Biochemist: The target is a YdhG-like domain-containing protein: MPGERQTTIKKRNPKSLRGKEGKGGDSPSELIDARIKELSDWRGETLARVRILIKQADPEVVEEVKWRKPSNPAGVPVWSHAGMICTGETYKNVVKMTFAKGASLKDPSSLFNSSLEGNTRCAIDFHEGDNIDEKALKALIRAAVALNTKE

The starting nanobody, numbered sequentially along the chain, is: QVQLQESGGGLVQAGGSLRLSCAVSGSISEDYLMGWYRQAPGKQREFVASIFADGLKMYRDSVKGRFTISRDNAKNTVYLQMNSLKPEDTAVYYCNALPLAPPPGSPGDAYWGQGTQVTVSS

Folding the sequences together gives this model.
């Protein structure tokens, strides 16, 4: 555990940055920042760009990190508004964006290309060199938010 | 509004070097994810390198160790140093700026430059 540099005065910030803090871990947003920095390649770029587009499409979106386990201590980035919208998983050769209710969304630009046989979820697999259709992705996110808020 | 202008492209022999510059004009009070993309004839535009305001850098695997992205905030310029160039690096190179926190009501669309041609002869 790195040495504590602070002398006394302040209560510990529950959303600490590395090298500062107090009790607990980083906030979900700080954990997602760290994941992007750790990747440092096209997957980090893709995840960062997807995250920005999610926030642009839904400024009220809540960032979470779920399914943290000893075998996956970093967990999975999750974006929620009135329930889960989507997740952003990174693998060796793919960044996978899974929409929790993707099977119930219209997808006129055919963004979904993975997990197409399930009853509920659909996913977008991004590979190195894939272009992100920014307008279509933001529209899909807005549709997912609308679906959650109508239920 | 932000405008991006690339320069530094040209013809170079394989193994050579070029340095691309992207001059950023207009208001820059916002933070941007700044990057370089490239497009060869008949192919889709692809990511090359990007840099955050805090200096975090990301690279396409095929250019790691050969290309270096950097930024000079005093000059509002982003650079791409390209060493050990190969014929497969031949493309139009585009500068890109994606706003991290656009103002309310802004669509938040990325800004693109006009591109600069890099041609690497064998």
């Amino acid at each position: 555990m790195p040495g504590e540099r602070q002398t006394t005065i302040k209560k510990r910030n529950p959303k600490s940055l590395r090298g500062k803090e107090g009790k607990g871990g980083d906030s979900p947003s700080e954990l997602i920042d760290a994941r992007i920095k750790e990747l440092s390649d096209w997957r980090g770029e893709t995840l960062a760009r997807v995250r920005i587009l999610i926030k642009q499409a839904d400024p009220e979106v809540v960032e979470e990190v779920k399914w943290r386990k000893p075998s996956n201590p970093a967990g999975v980035p999750v974006w929620s508004h009135a329930g889960m919208i989507c997740t952003g998983e990174t693998y060796k050769n793919v960044v996978k964006m899974t929409f929790a209710k993707g099977a119930s969304l219209k997808d006129p630009s055919s963004l979904f290309n993975s997990s197409l046989e399930g009853n509920t979820r659909c996913a977008i697999d991004f590979h190195e060199g894939d272009n992100i259709d920014e307008k279509a992705l933001k529209a899909l996110i807005r549709a997912a938010v609308a679906l959650n808020t109508k239920e | 509004q932000v405008q991006l202008q690339e320069s530094g492209g040209g013809l170079v022999q394989a193994g050579g070097s070029l340095r691309l510059s992207c001059a950023v004009s207009g208001s820059i009070s916002e933070d941007y994810l700044m990057g370089w993309y490239r497009q060869a004839p008949g192919k889709q535009r692809e990511f090359v390198a990007s840099i955050f305001a805090d200096g975090l850098k990301m690279y396409r695997d095929s250019v790691k160790g050969r290309f270096t992205i950097s930024r000079d905030n005093a000059k509002n310029t982003v650079y791409l140093q390209m060493n050990s160039l190969k014929p497969e690096d031949t493309a139009v190179y585009y500068c890109n700026a994606l706003p991290l926190a656009p103002p309310p009501g802004s669509p938040g669309d990325a800004y693109w430059g006009q591109g600069t041609q890099v041609t690497v002869s064998s």

Structural biologist: Every structure and outcome here is computed, and none has been checked by experiment.

Biochemist: The first trial is Leu56→Ile in the nanobody's CDR2. What happens?

Structural biologist: Leu56 rests against the target's Lys37. The mutation is predicted to be advantageous, and the variant becomes the parent sequence. Isoleucine keeps that contact while the pose shifts: the nanobody's Phe52 joins it at Lys37, and its Gln44 hydrogen-bonds to target Asn131, though some CDR3 contacts go. Branching nearer the backbone may seat CDR2 better.

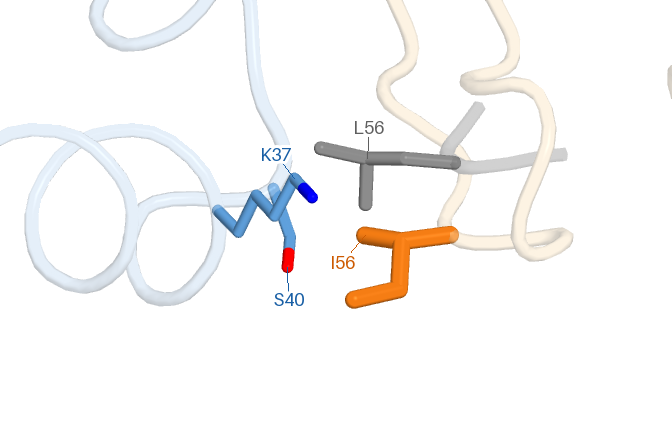
Leu56→Ile near target Lys37 and Ser40, with the old side chain gray, the new one orange and target residues blue. Here and below, any dashes link polar atoms that lie close in one sampled model; the text counts only contacts that most of the models share.

Biochemist: What about Tyr59→Met, also in CDR2?

Structural biologist: Tyr59 makes a backbone-to-backbone hydrogen bond with the target's Ser40. Methionine is predicted to be tolerated, with no real gain, so the parent sequence stands. The bond survives, presumably because it needs no particular side chain.

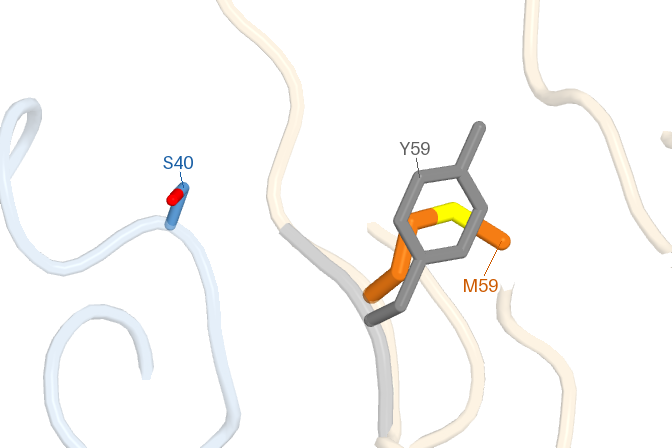
Tyr59→Met beside target Ser40.

Biochemist: And a charge there, Tyr59→Glu?

Structural biologist: Starting from the same tyrosine and its bond to target Ser40, this variant is about as likely to bind, by the model, and is not kept. The backbone bond persists again, suggesting that the aromatic ring contributes little.

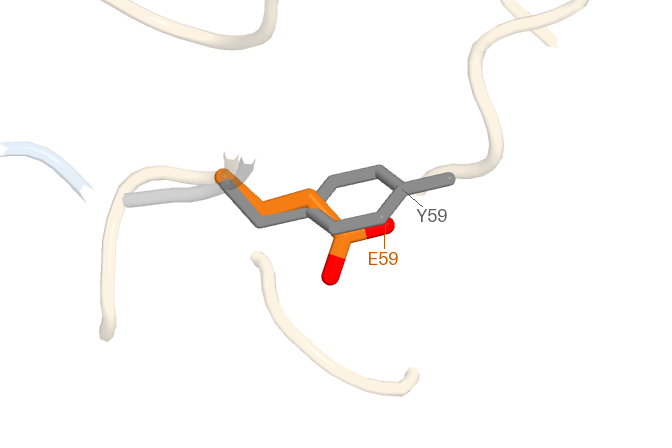
Tyr59→Glu, with no target residue near enough to draw.

Biochemist: How does Asp54→Asn fare in CDR2?

Structural biologist: Asp54 forms a salt bridge with the target's Lys37. Predicted binding is essentially unchanged, and the aspartate stays. Asparagine finds no lasting contact, but the nanobody's Leu33 and Phe52 settle against target Ile52, which may offset the lost bridge.

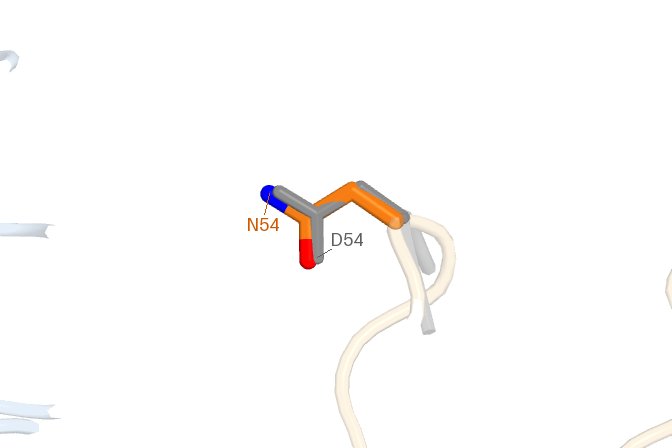
Asp54→Asn, with the old binder laid onto the new pose and no target residue near enough to draw.

Biochemist: What do Lys57→Pro and Tyr59→Ser do together?

Structural biologist: In CDR2, Lys57 only grazes the target's Ser40, while Tyr59 has its backbone bond there. The pair is predicted to bind better and becomes the parent sequence. Both contacts persist. The nanobody's Lys64 now hydrogen-bonds to the Ser40 backbone, and its Asp61 loses both a hydrogen bond and a like-charge approach to target Glu128. Proline may stiffen the chain, but neither mutation can be credited alone.

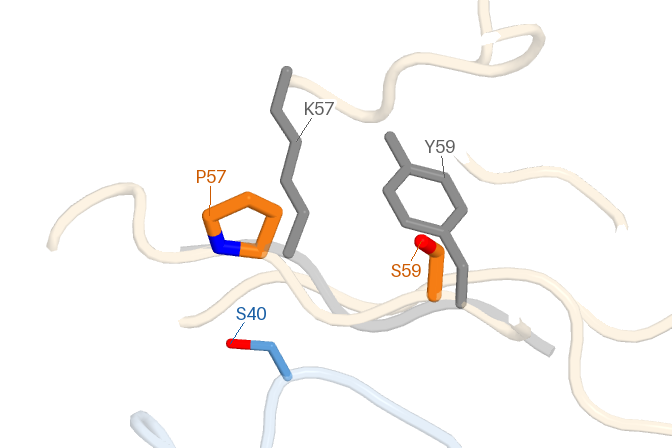
Lys57→Pro and Tyr59→Ser beside target Ser40.

Biochemist: What happens with Leu100→Ile in CDR3?

Structural biologist: Leu100 just brushes the target's Ile52. The variant is less likely to bind, by the model, and is dropped. Isoleucine sits more firmly against that residue, but the nanobody's Pro102 loses its own contact there, so a local gain may disturb the rest of the loop.

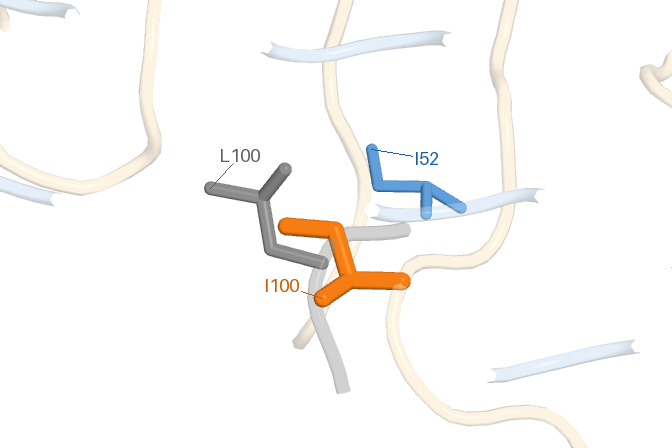
Leu100→Ile beside target Ile52.

Biochemist: Suppose Leu98→Arg is combined with Leu100→Ile.

Structural biologist: Leu98, in CDR3, lies against the target's Arg49 and Ile52, the residue that Leu100 brushes. The combination is predicted to be severely damaging and is discarded. No reliable binding arrangement emerges. Since Leu100→Ile alone costs less, arginine probably adds harm, perhaps by bringing positive charge beside Arg49 and removing hydrophobic cover from Ile52.

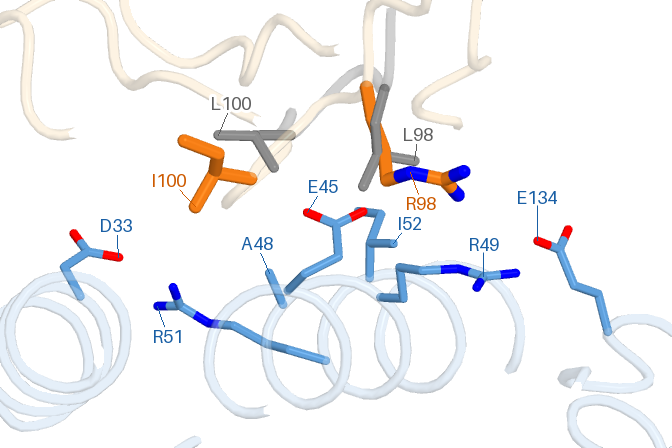
Leu98→Arg and Leu100→Ile, with target residues including Glu45, Arg49, Arg51 and Ile52.

Biochemist: What about Leu33→Asn in CDR1?

Structural biologist: Leu33 makes only glancing contact with the target's Glu45 and Ala48. The variant is predicted to bind far worse, so leucine stays. The model cannot place the nanobody with confidence. Such light contacts hardly explain that, though leucine might support neighboring loops in a way a polar amide cannot.

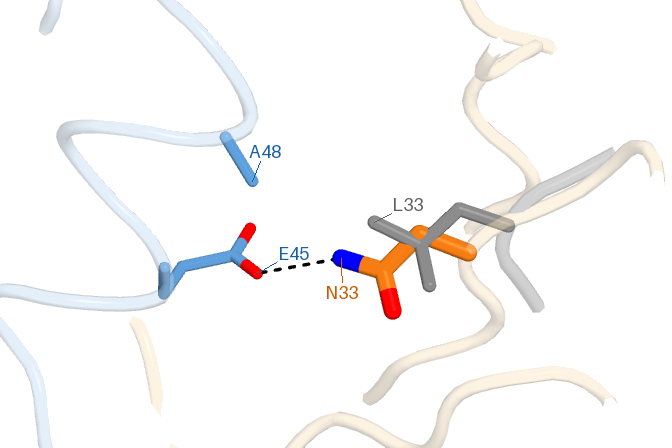
Leu33→Asn near target Glu45 and Ala48.

Biochemist: And Phe52→Tyr in CDR2?

Structural biologist: Phe52 nestles against the target's Ile36 and Lys37. Tyrosine makes the nanobody much less likely to bind, by the model, and is not adopted. The docking becomes uncertain. The added hydroxyl may lack room or a hydrogen-bonding partner on this largely nonpolar patch.

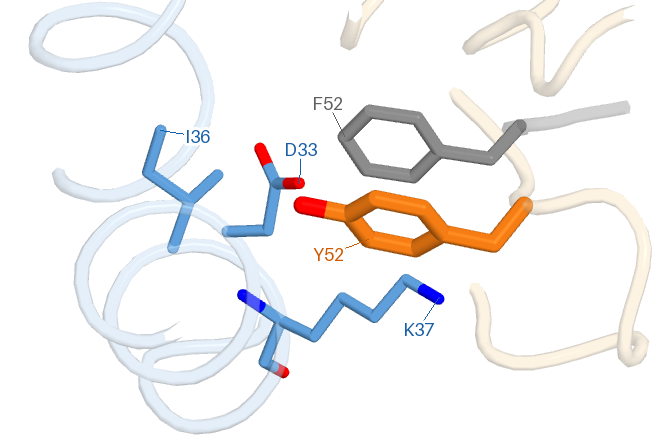
Phe52→Tyr near target Asp33, Ile36 and Lys37.

Biochemist: What does Ser59→Gly do?

Structural biologist: Ser59 holds the backbone bond to the target's Ser40. Glycine is predicted to be damaging, and serine remains. The bond is still there, but the pose moves. Tyrosine, methionine and glutamate all seem acceptable here, so glycine's extra flexibility is a plausible cause.

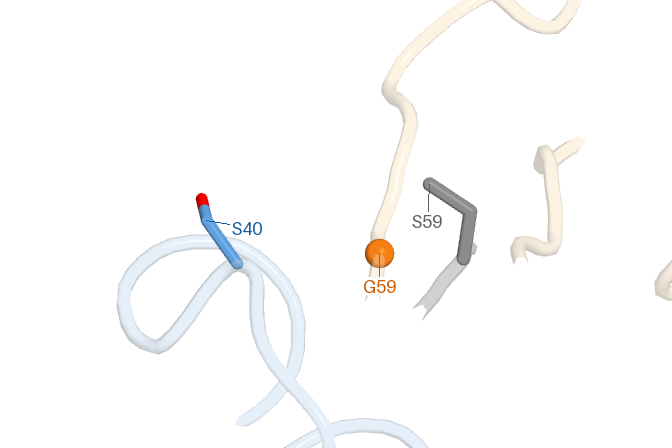
Ser59→Gly beside target Ser40.

Biochemist: How about Ser50→Arg with Ile56→Glu?

Structural biologist: Ser50 hydrogen-bonds to the target's Glu45, and Ile56 leans on its Lys37. This variant is predicted to bind much worse and is set aside. It has no dependable pose, although both new charges look complementary on paper. Arginine may be too bulky, or glutamate may sacrifice nonpolar packing; the trial cannot separate the two.

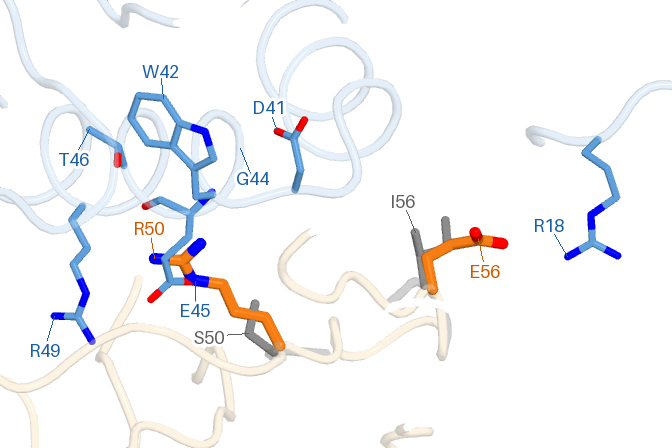
Ser50→Arg and Ile56→Glu laid onto the earlier design's pose, with target residues including Trp42, Glu45 and Arg49.

Biochemist: What comes of Ile56→Leu with Leu98→Phe?

Structural biologist: Ile56 contacts the target's Lys37, and Leu98 its Arg49 and Ile52. Together the mutations are predicted to be strongly damaging, so the parent sequence holds. Both positions keep their partners, and phenylalanine also reaches target Leu53 and Glu134, but the nanobody's Asn96 loses its hydrogen bond to Arg49. That loss and the reversal of the earlier gain at position 56 could both contribute.

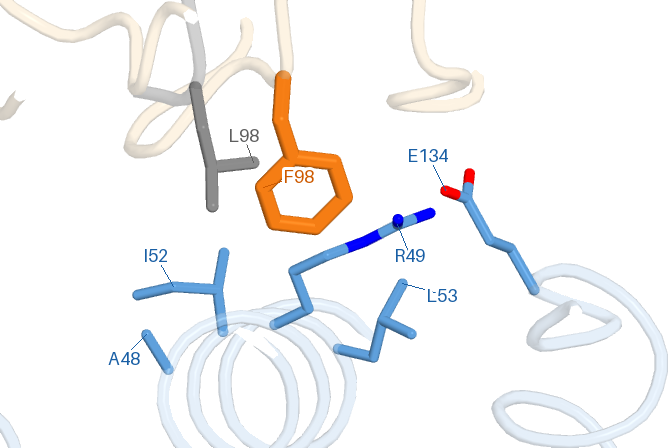
Leu98→Phe with target Ala48, Arg49, Ile52, Leu53 and Glu134.

Biochemist: And Phe52→His?

Structural biologist: This replaces the ring lying on the target's Ile36 and Lys37. By the model, the variant is far less likely to bind, and it is dropped. No convincing complex forms. Histidine is smaller than phenylalanine and tyrosine larger, but both are more polar, which suggests a need for a nonpolar ring.

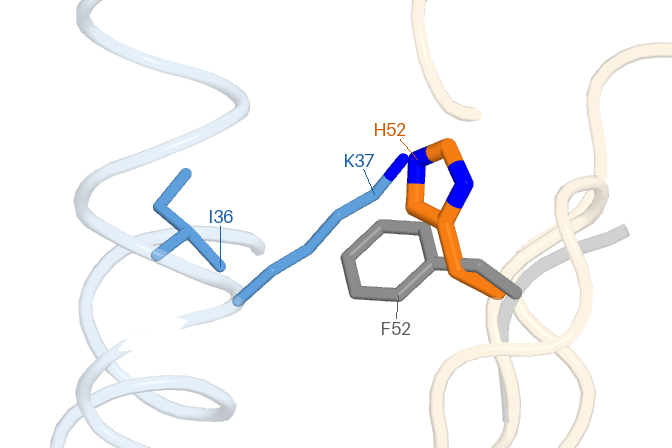
Phe52→His laid onto the earlier design's pose, near target Ile36 and Lys37.

Biochemist: What if Phe52→His comes with Leu98→Tyr?

Structural biologist: Phe52 covers the target's Ile36 and Lys37, and Leu98 its Arg49 and Ile52. Predicted binding is far worse, and neither mutation is kept. The placement is again unreliable. Histidine alone is enough to do that, so we learn only that tyrosine does not rescue it.

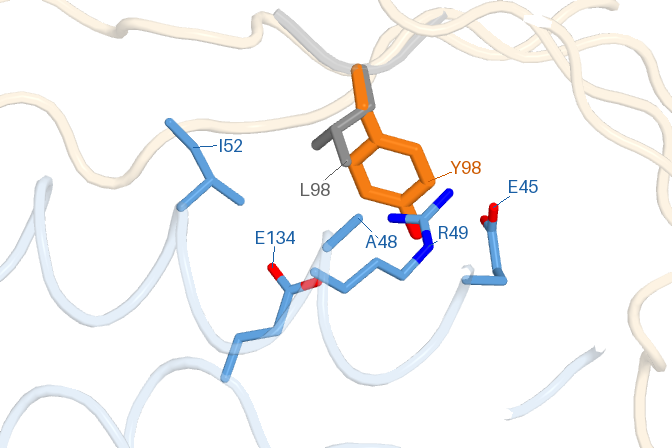
Leu98→Tyr laid onto the earlier design's pose, with target residues including Arg49, Ile52 and Glu134.

Biochemist: What happens with Asp31→Ile in CDR1?

Structural biologist: Asp31 has no persistent contact with the target. The mutation is predicted to be advantageous and enters the parent sequence. Isoleucine makes no steady contact either, but neighboring Tyr32 now hydrogen-bonds to target Arg51 and lies against target Ile52. The nanobody's Phe52 trades target Ile36 for Ala48, and some CDR3 contacts go. The benefit looks indirect, perhaps through a reshaped CDR1.

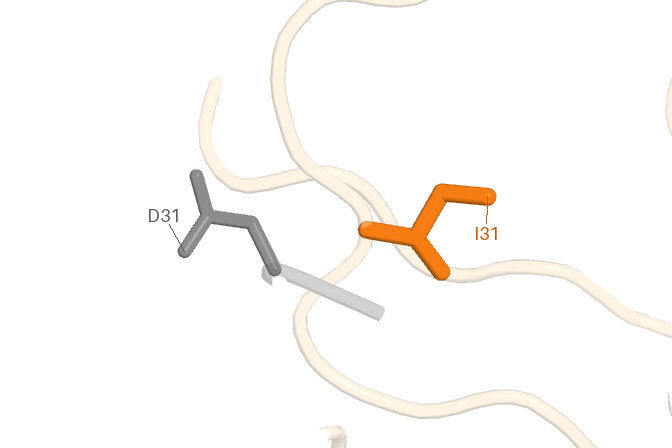
Asp31→Ile, with no target residue near enough to draw.

Biochemist: How does Asp54→Arg fare?

Structural biologist: Asp54 still pairs with the target's Lys37. Arginine is predicted to bind far worse and is discarded. The model finds no trustworthy pose. Neutral asparagine is tolerated in an earlier parent sequence, so repulsion from Lys37 or added bulk is a likelier cause than the missing salt bridge.

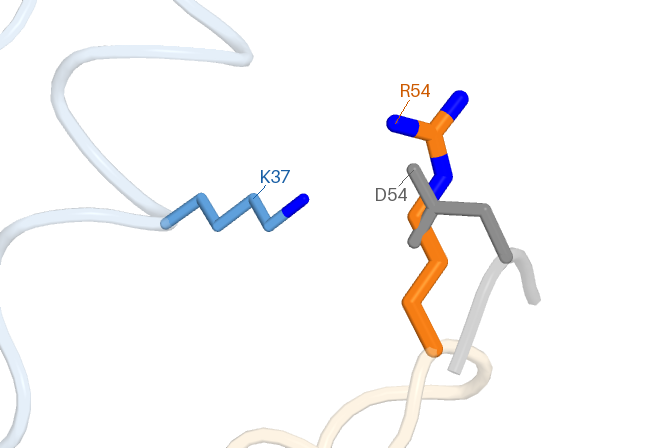
Asp54→Arg beside target Lys37.

Biochemist: And Leu98→Phe by itself?

Structural biologist: Leu98 still rests on the target's Arg49 and Ile52. Phenylalanine is predicted to be tolerated, without improvement, so leucine stays. The ring adds contact with target Leu53, but hydrogen bonds from the nanobody's Asn96 to Arg49 and its Tyr32 to Arg51 disappear, so gains and losses may cancel. This casts suspicion on Ile56→Leu in the earlier pairing, although the parent sequence has since changed.

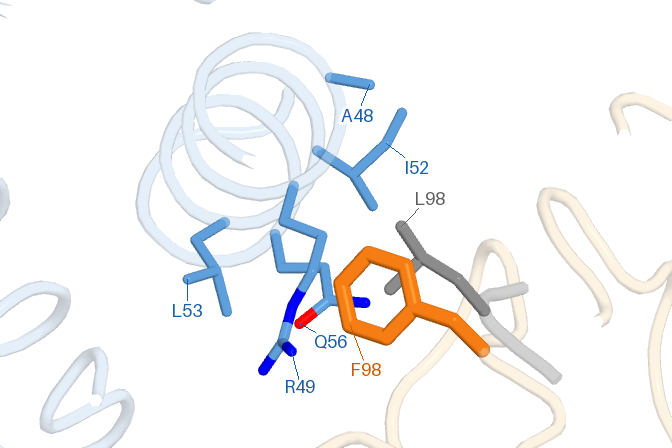
Leu98→Phe with target Ala48, Arg49, Ile52, Leu53 and Gln56.

Biochemist: Which design comes out best overall?

Structural biologist: The one carrying Asp31→Ile, Leu56→Ile, Lys57→Pro and Tyr59→Ser. It is predicted to bind far better than the start, with a confidently modelled interface: QVQLQESGGGLVQAGGSLRLSCAVSGSISEIYLMGWYRQAPGKQREFVASIFADGIPMSRDSVKGRFTISRDNAKNTVYLQMNSLKPEDTAVYYCNALPLAPPPGSPGDAYWGQGTQVTVSS

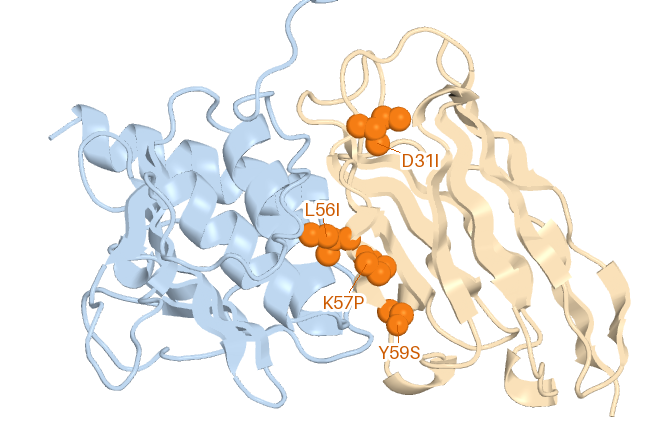
The whole final complex, with the target pale blue, the binder pale orange and side chains that differ from the start as orange spheres.

Biochemist: So what does this target want from a binder?

Structural biologist: The predictions favor nonpolar packing on its helices, supported by polar contacts. Around target Lys37, they favor the nanobody's Phe52 and Ile56, with aspartate or neutral asparagine at 54. Target Arg49 and Ile52 suit a hydrophobic residue at nanobody position 98, with leucine sufficient, while the nanobody's Tyr32 reaches Ile52 and Arg51. Target Ser40 takes a backbone bond from position 59, which accepts varied side chains.

The nanobody's Tyr37 and Ser50 hydrogen-bond to target Glu45, its Phe47 and Met58 pack around that residue, its Asn96 bonds to Arg49, and its Arg60 pairs with Glu128, though none is mutated on its own. Away from direct contact, isoleucine is favored over aspartate at 31.

In the nanobody, the predictions argue against more polar rings at 52, asparagine at 33, glycine at 59, isoleucine at 100, and arginine at 54 or probably 98, where it would face the target's own positive charges.